# A minibinder for a Streptomyces MarR family regulator

The target was a MarR family winged helix-turn-helix transcriptional regulator from Streptomyces.

Target sequence: MTSRTTALDRLLTLAGRLTEVMERGMAERGLNRAQATLLMVLHHGGPTVQRGLSQALGVTPRHVTGLVDTLEAEGWVERRPHPTDRRASMVTLTTKGEAAVTTMNEERRNWAEQLFAKVPESELHTFIAILDTLDSCVAPKGEQPHCAS

Starting binder sequence: SEEERLEREAREKIREILRLLKRGDPRAREVKRELVPVLLELGAVADRPWPPGLVEYMQLLDDPSVPLEEKRREFVKQMRRMGYEDVVREAQ

Modelled complex:
Amino acid sequence: MTSRTTALDRLLTLAGRLTEVMERGMAERGLNRAQATLLMVLHHGGPTVQRGLSQALGVTPRHVTGLVDTLEAEGWVERRPHPTDRRASMVTLTTKGEAAVTTMNEERRNWAEQLFAKVPESELHTFIAILDTLDSCVAPKGEQPHCAS
Amino acid sequence: SEEERLEREAREKIREILRLLKRGDPRAREVKRELVPVLLELGAVADRPWPPGLVEYMQLLDDPSVPLEEKRREFVKQMRRMGYEDVVREAQ
Repeated sequence: MTSRTTALDRLLTLAGRLTEVMERGMAERGLNRAQATLLMVLHHGGPTVQRGLSQALGVTPRHVTGLVDTLEAEGWVERRPHPTDRRASMVTLTTKGEAAVTTMNEERRNWAEQLFAKVPESELHTFIAILDTLDSCVAPKGEQPHCAS
Repeated sequence: SEEERLEREAREKIREILRLLKRGDPRAREVKRELVPVLLELGAVADRPWPPGLVEYMQLLDDPSVPLEEKRREFVKQMRRMGYEDVVREAQ
């Protein structure tokens, strides 16, 4: 294996482990990744029609309907009538939903501090620059991957 | 059209955020809060998907402990991914 192959394999392994830890933390609150992302979008964007959520999450309207149904049944969100279109409804966070987003944000910051606690600032800056370089090489969905060198 | 209006509004707010971040003006956070609903509505109207990582960037911009240059760099990165390279380049 080349040094580049070793680096890729380690990145994929670590990413998988980090993802698993994050999903387990969300599951302890009764949320999966898609549900948590939906709550975050509402937190930053305010009340939103379901088509807006579909575009923000990159999932079909049918999938959004299912997510919203579950989140509403569990008290994270609620539907309100659209102020000018009586055929539409707005999805909004409840107080429970807002508190969850606040808690998840705090926990994310704390975990990042712990994860990088032994990484010197200069190395962290370099690491971010490397990630940005790699990210520019990964094609958006539906395009051919390429990298300029 | 509604899409054209939202696009113009989004571009104006992006320019303002870039200006405020360059000056270290904390009002950049307020203009960001105005931009997010515009981008969300534009996505709904124009069938334009939200790029991955945009939610996490919004949190970073709201975090007062994050250095200003890091906020500016990340904002620029996300606006390029949203297709606003021309606005970003113009602001430099």

All structures and outcomes here were computed rather than measured, and real binding may differ.

## L40->F + Q59->S + R81->F

Binder L40, in helix 2, rested against target V41, G45 and T48. In helix 3, Q59 met target M40 and R108 and hydrogen-bonded to N105, while R81 in helix 4 grazed target D135. With these substitutions, the predicted verdict for binding was impairment.

F40 shifted to target V41, G52 and A56, S59 hydrogen-bonded to target H44, and F81 reached target P140. Serine's failure to cover the surface that glutamine had occupied may have contributed.

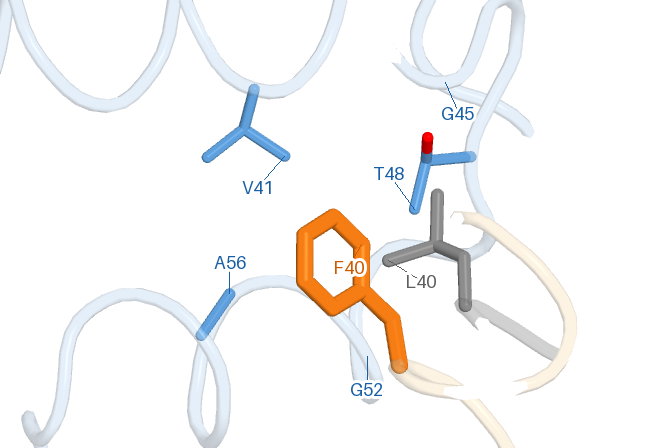
L40->F, with the old side chain gray, the new one orange, and target V41, G45, T48, G52 and A56 blue. Throughout, dashed lines are the polar contacts of just the one model drawn; a bond that most other predictions lack is treated as absent in the text.

## G43->Q + P49->Y + D62->Y

Binder G43 in helix 2 and P49 in the following loop brushed target Q55, and D62 in helix 3 brushed target H44. The mutant was expected to weaken the complex greatly. It could not be placed reliably, so no contacts explained the loss.

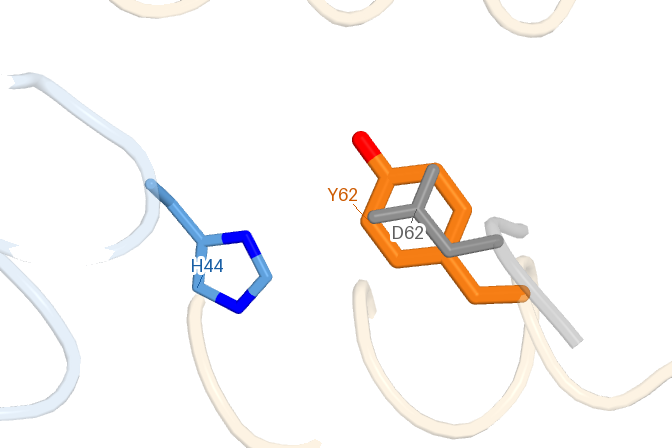
D62->Y beside target H44, with the mutant laid onto the earlier pose.

## G43->L + R48->E + R73->P

Binder G43 and loop residue R48 lightly touched target Q55, as R73 in helix 4 did target H125. The change was predicted to hurt binding severely. L43 settled against target Q55, E48 stayed marginal, and P73 had no stable contact. Proline, lacking a backbone hydrogen-bond donor, may have disrupted its helix.

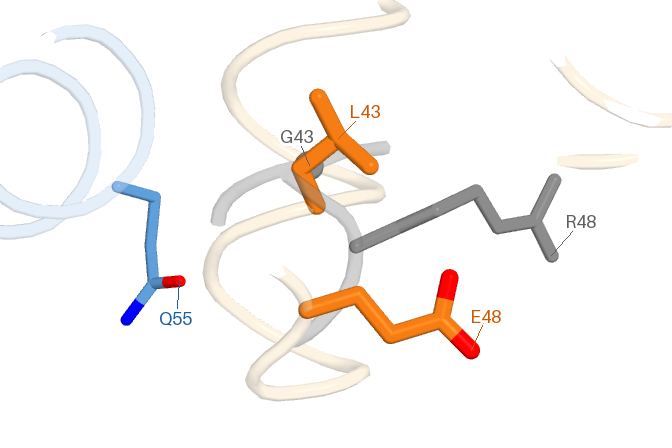
G43->L + R48->E beside target Q55.

## P37->L + A44->E + P49->Q

In binder helix 2, P37 skimmed target G45, and A44 lay against target R51 with a backbone hydrogen bond. P49 grazed target Q55. The computed outcome for target engagement was a large loss. No dependable pose emerged, although glutamate might have seemed a natural partner for the nearby arginine.

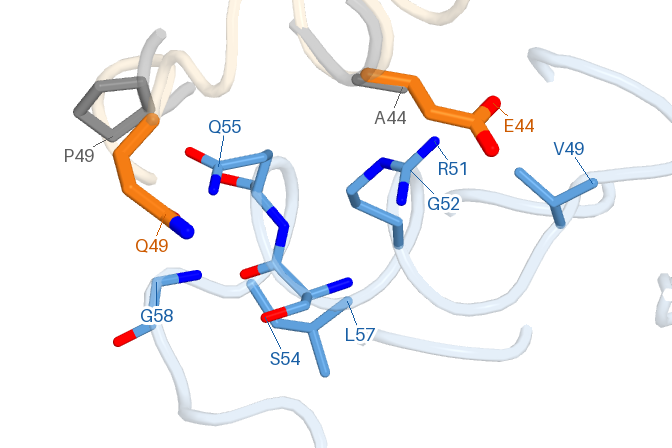
A44->E + P49->Q laid onto the earlier pose, near target R51, Q55 and G58.

## R48->M + P49->Q + R81->L

Binder R48 and P49 made glancing contact with target Q55, and R81 with target D135. Once these were replaced, the modelled verdict was severe impairment.

M48 gained a backbone hydrogen bond to target Q55, and binder E41 a salt bridge to target R51. However, binder V36 left target H44, and L40 left target V41 and G45, suggesting that new polar bonds could not repay displaced helix 2 packing.

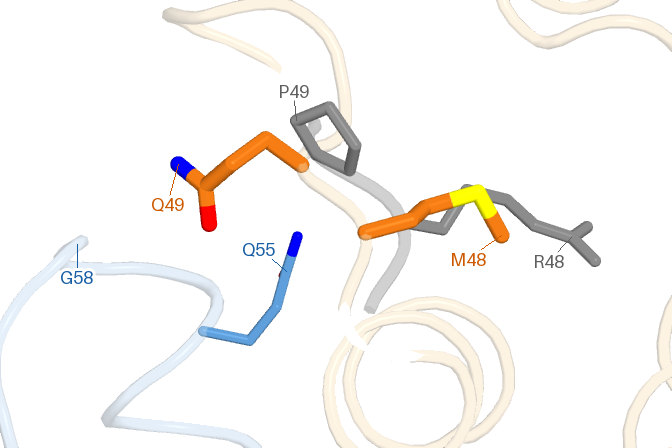
R48->M + P49->Q near target Q55 and G58, with the old binder laid onto the new pose.

## L40->E + D47->E + R73->G

Binder L40 covered target V41, G45 and T48, loop residue D47 hydrogen-bonded to target Q55, and R73 skimmed target H125. These substitutions were expected to leave a much weaker complex. No pose was trustworthy. Burying a charge on a largely nonpolar patch and loosening a helix with glycine were both plausible costs.

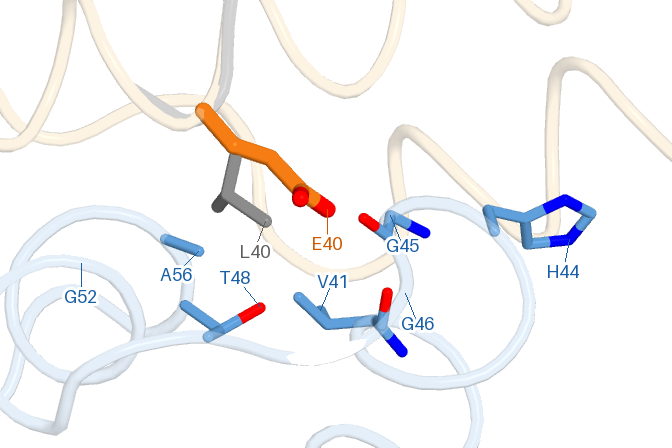
L40->E laid onto the earlier pose, near target V41, G45 and T48.

## L40->W + R48->H + R81->K

Binder L40 sat against target V41, G45 and T48, whereas R48 and R81 only brushed target Q55 and D135, respectively. The change hurt predicted binding badly. The binder's placement became uncertain, perhaps because tryptophan was too bulky for the leucine site.

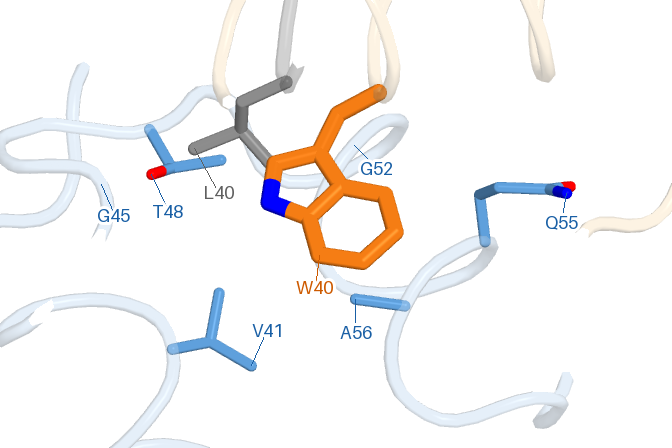
L40->W among target V41, G45, T48 and A56.

## D47->E + K77->L + R81->I

Binder D47 hydrogen-bonded to target Q55. In helix 4, K77 formed a salt bridge with target D132, and R81 grazed target D135. The predicted outcome for engagement was a heavy loss.

Each new residue scarcely reached its predecessor's partner, and binder L40 lost target G45. Removing positive charges opposite the aspartates probably hurt, though the lost hydrogen bond could also have mattered.

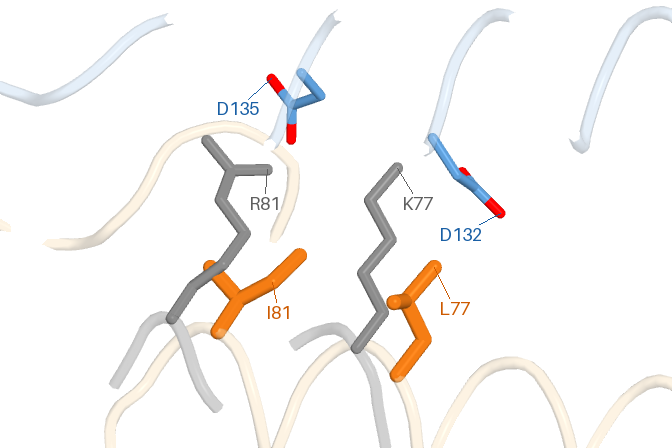
K77->L + R81->I opposite target D132 and D135.

## G43->A + W50->F + M58->F

Binder G43 brushed target Q55, while loop residue W50 lay on target A56 and shared a backbone-to-backbone hydrogen bond with Q55. M58, in helix 3, met target H44. The predicted verdict was improvement, and this mutant became the running best.

A43 packed against target Q55, both phenylalanines preserved the earlier contacts, and binder V55 and Q59 gained target V41 and H44, respectively. Alanine may have steadied helix 2 while filling a small gap, but no substitution was tested alone.

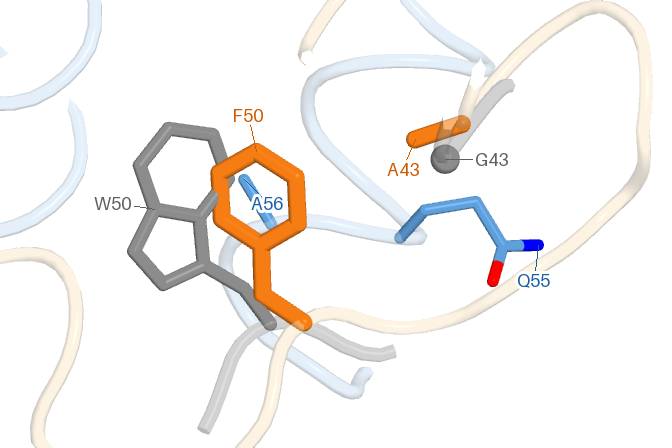
W50->F + G43->A beside target Q55 and A56.

## F50->L + Q59->K + K77->A

In the running best, F50 engaged target Q55 and A56, Q59 engaged target H44 and N105, and K77 bridged target D132 and D135. The substitutions were expected to weaken the complex sharply. No reliable pose remained. Alanine could not form salt bridges, and K59 may have been repelled by target R108.

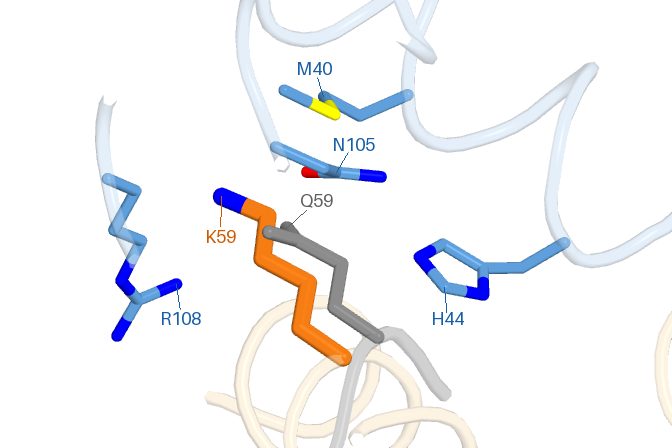
Q59->K near target M40, H44, N105 and R108.

## A43->I + D47->H + F50->E

Binder A43, D47 and F50 all met target Q55, the latter two through hydrogen bonds, and F50 also covered target A56. The change was computed to hurt binding greatly. With no credible pose, crowding around target Q55 and lost nonpolar cover for A56 remained conjectures.

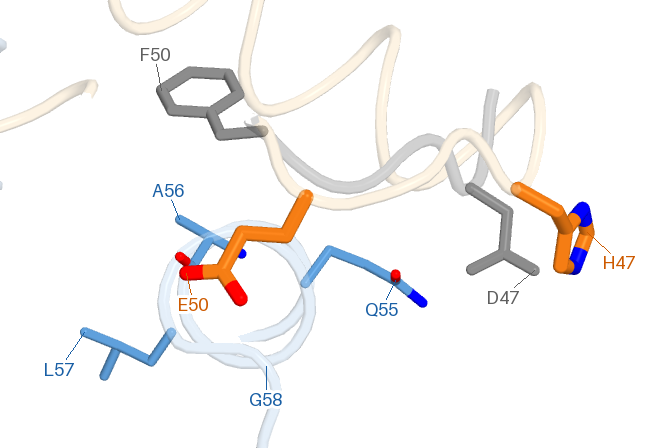
F50->E + D47->H near target Q55, A56, L57 and G58.

## A43->R + V55->T + F58->M

Binder A43 rested on target Q55. In helix 3, V55 met target M40 and V41, and F58 met target H44. The modelled outcome for engagement was a large loss.

R43 and T55 made only faint contacts, although M58 reached target V41 and H44. Binder V36 lost target H44, and L40 slid off target V41 and G45. Threonine's hydroxyl may have suited the nonpolar patch poorly, or arginine may have displaced helix 2.

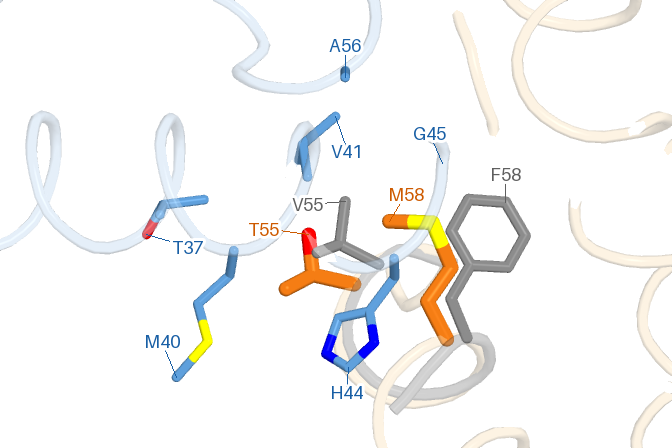
V55->T + F58->M near target T37, M40, V41 and H44.

## F50->L + F58->H + Q59->S

Binder F50 engaged target Q55 and A56, F58 and Q59 both touched target H44, and Q59 hydrogen-bonded to target N105. With these replaced, the computed verdict was impairment.

L50 and H58 kept their predecessors' partners, S59 hydrogen-bonded to target R108 instead, and binder D62 lost a hydrogen bond to target H44. The smaller side chains probably filled the interface less completely.

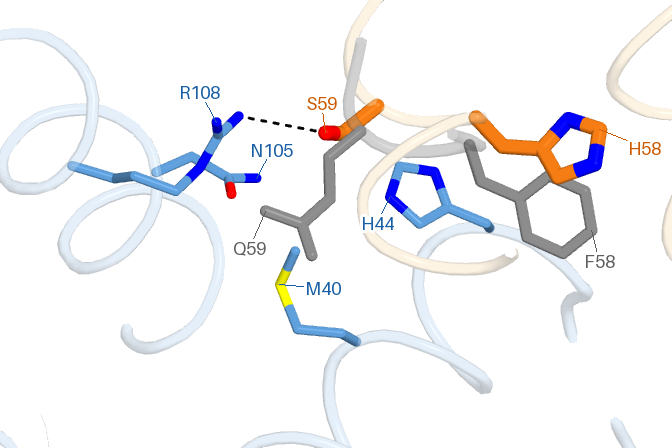
Q59->S + F58->H near target M40, H44, N105 and R108.

## L40->S + E56->V + F58->Y

Binder L40 contacted target V41, G45 and T48, and F58 contacted target H44, while E56 in helix 3 had no regular partner. The mutant was expected to form a far weaker complex. Its pose was unresolved, possibly because small, polar serine left the leucine site unfilled.

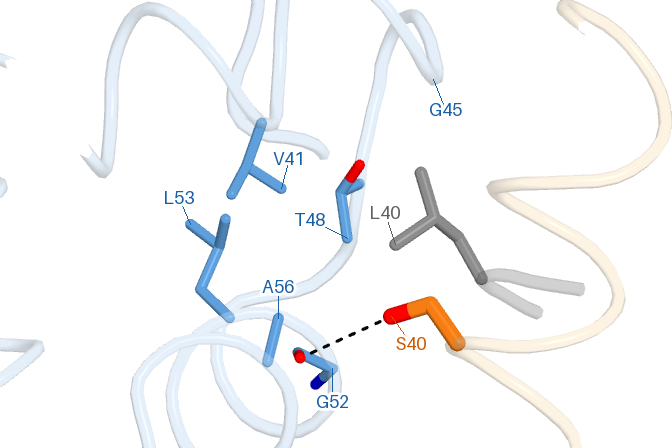
L40->S among target V41, G45, T48 and A56.

## R33->K + E41->A + Q59->F

Binder R33 and E41, in helix 2, had no lasting target contact, while Q59 lay against target H44 and hydrogen-bonded to N105. The change helped predicted binding, and all three substitutions passed into the running best.

F59 nestled among target M40, H43, H44, V101 and N105. A backbone hydrogen bond formed between binder V55 and target H44, while binder D62 lost its bond there. Since K33 and A41 stayed out of steady contact, broader aromatic packing was the likeliest explanation, though it was not isolated.

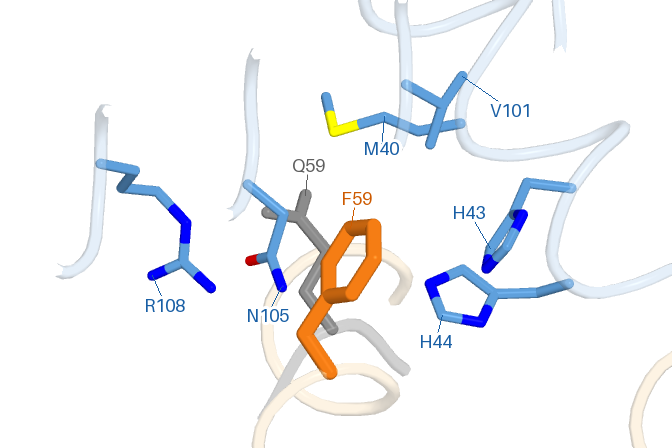
Q59->F among target M40, H43, H44, V101, N105 and R108.

## L40->I + A43->V + D47->Y

Binder L40 still covered target V41, G45 and T48, while A43 and D47 leaned on target Q55. The predicted outcome for engagement was a steep loss. No convincing pose was found. Isoleucine and valine branch close to the backbone, which may have suited this helical face poorly.

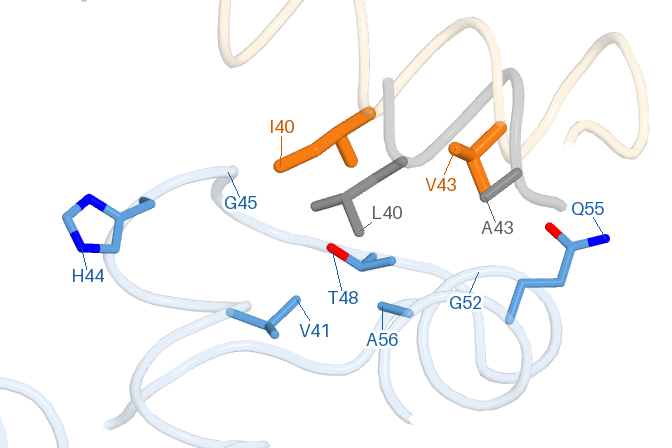
L40->I + A43->V near target V41, G45, T48 and Q55.

## A41->D + F50->L + Y84->L

Binder F50 rested on target A56, while A41 and loop residue Y84 lacked steady partners. The expected verdict for binding was impairment.

L50 kept target A56 and added a backbone hydrogen bond to it. Elsewhere, binder L40 lost target G45, A44 lost its packing against target R51, and K77 lost its bridge to target D135. These scattered losses may have outweighed the gain.

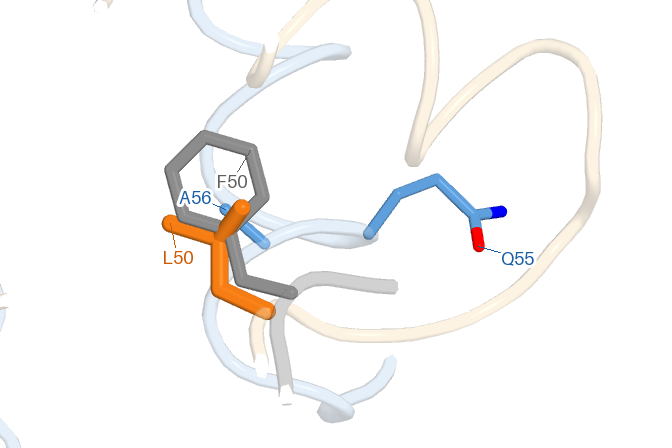
F50->L beside target Q55 and A56.

## The final design and the target's preferences

The overall best carried R33->K + E41->A + G43->A + W50->F + M58->F + Q59->F. It was predicted to bind far better than the starting design, with a confidently modelled interface.

Final binder sequence: SEEERLEREAREKIREILRLLKRGDPRAREVKKELVPVLLALAAVADRPFPPGLVEYFFLLDDPSVPLEEKRREFVKQMRRMGYEDVVREAQ

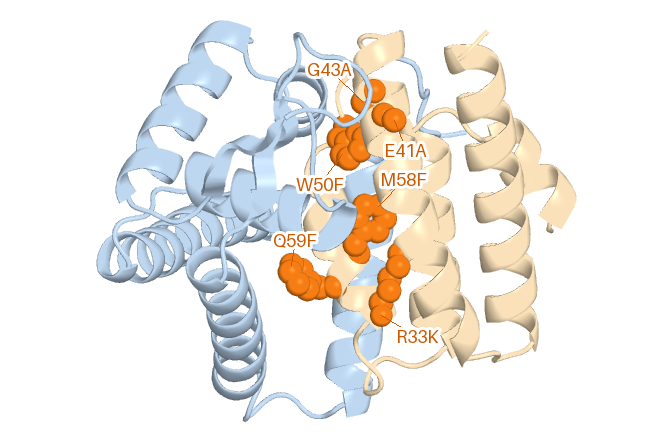
The final complex, with the target pale blue, the binder pale orange and side chains that differ from the start as orange spheres.

The predictions favored close nonpolar packing around target M40, V41, H44 and G45, supplied by binder V36, L40 and V55 and by phenylalanines at 58 and 59. Alongside this core, they favored small alanines at binder 43 and 44 against target Q55 and R51, aspartate at 47, and an aromatic residue at 50 over target A56. Complementary charges completed the interface, with binder D63 facing target R109 and binder K77 facing target D132 and D135.

Because substitutions always came in groups, lessons about single positions remained inferences. The predictions argued against replacing binder L40 or D47, exceeding alanine's size at 43, putting leucine or glutamate at 50, adding polarity at 55 or 58, using serine or lysine at 59, and removing the positive charge at 77.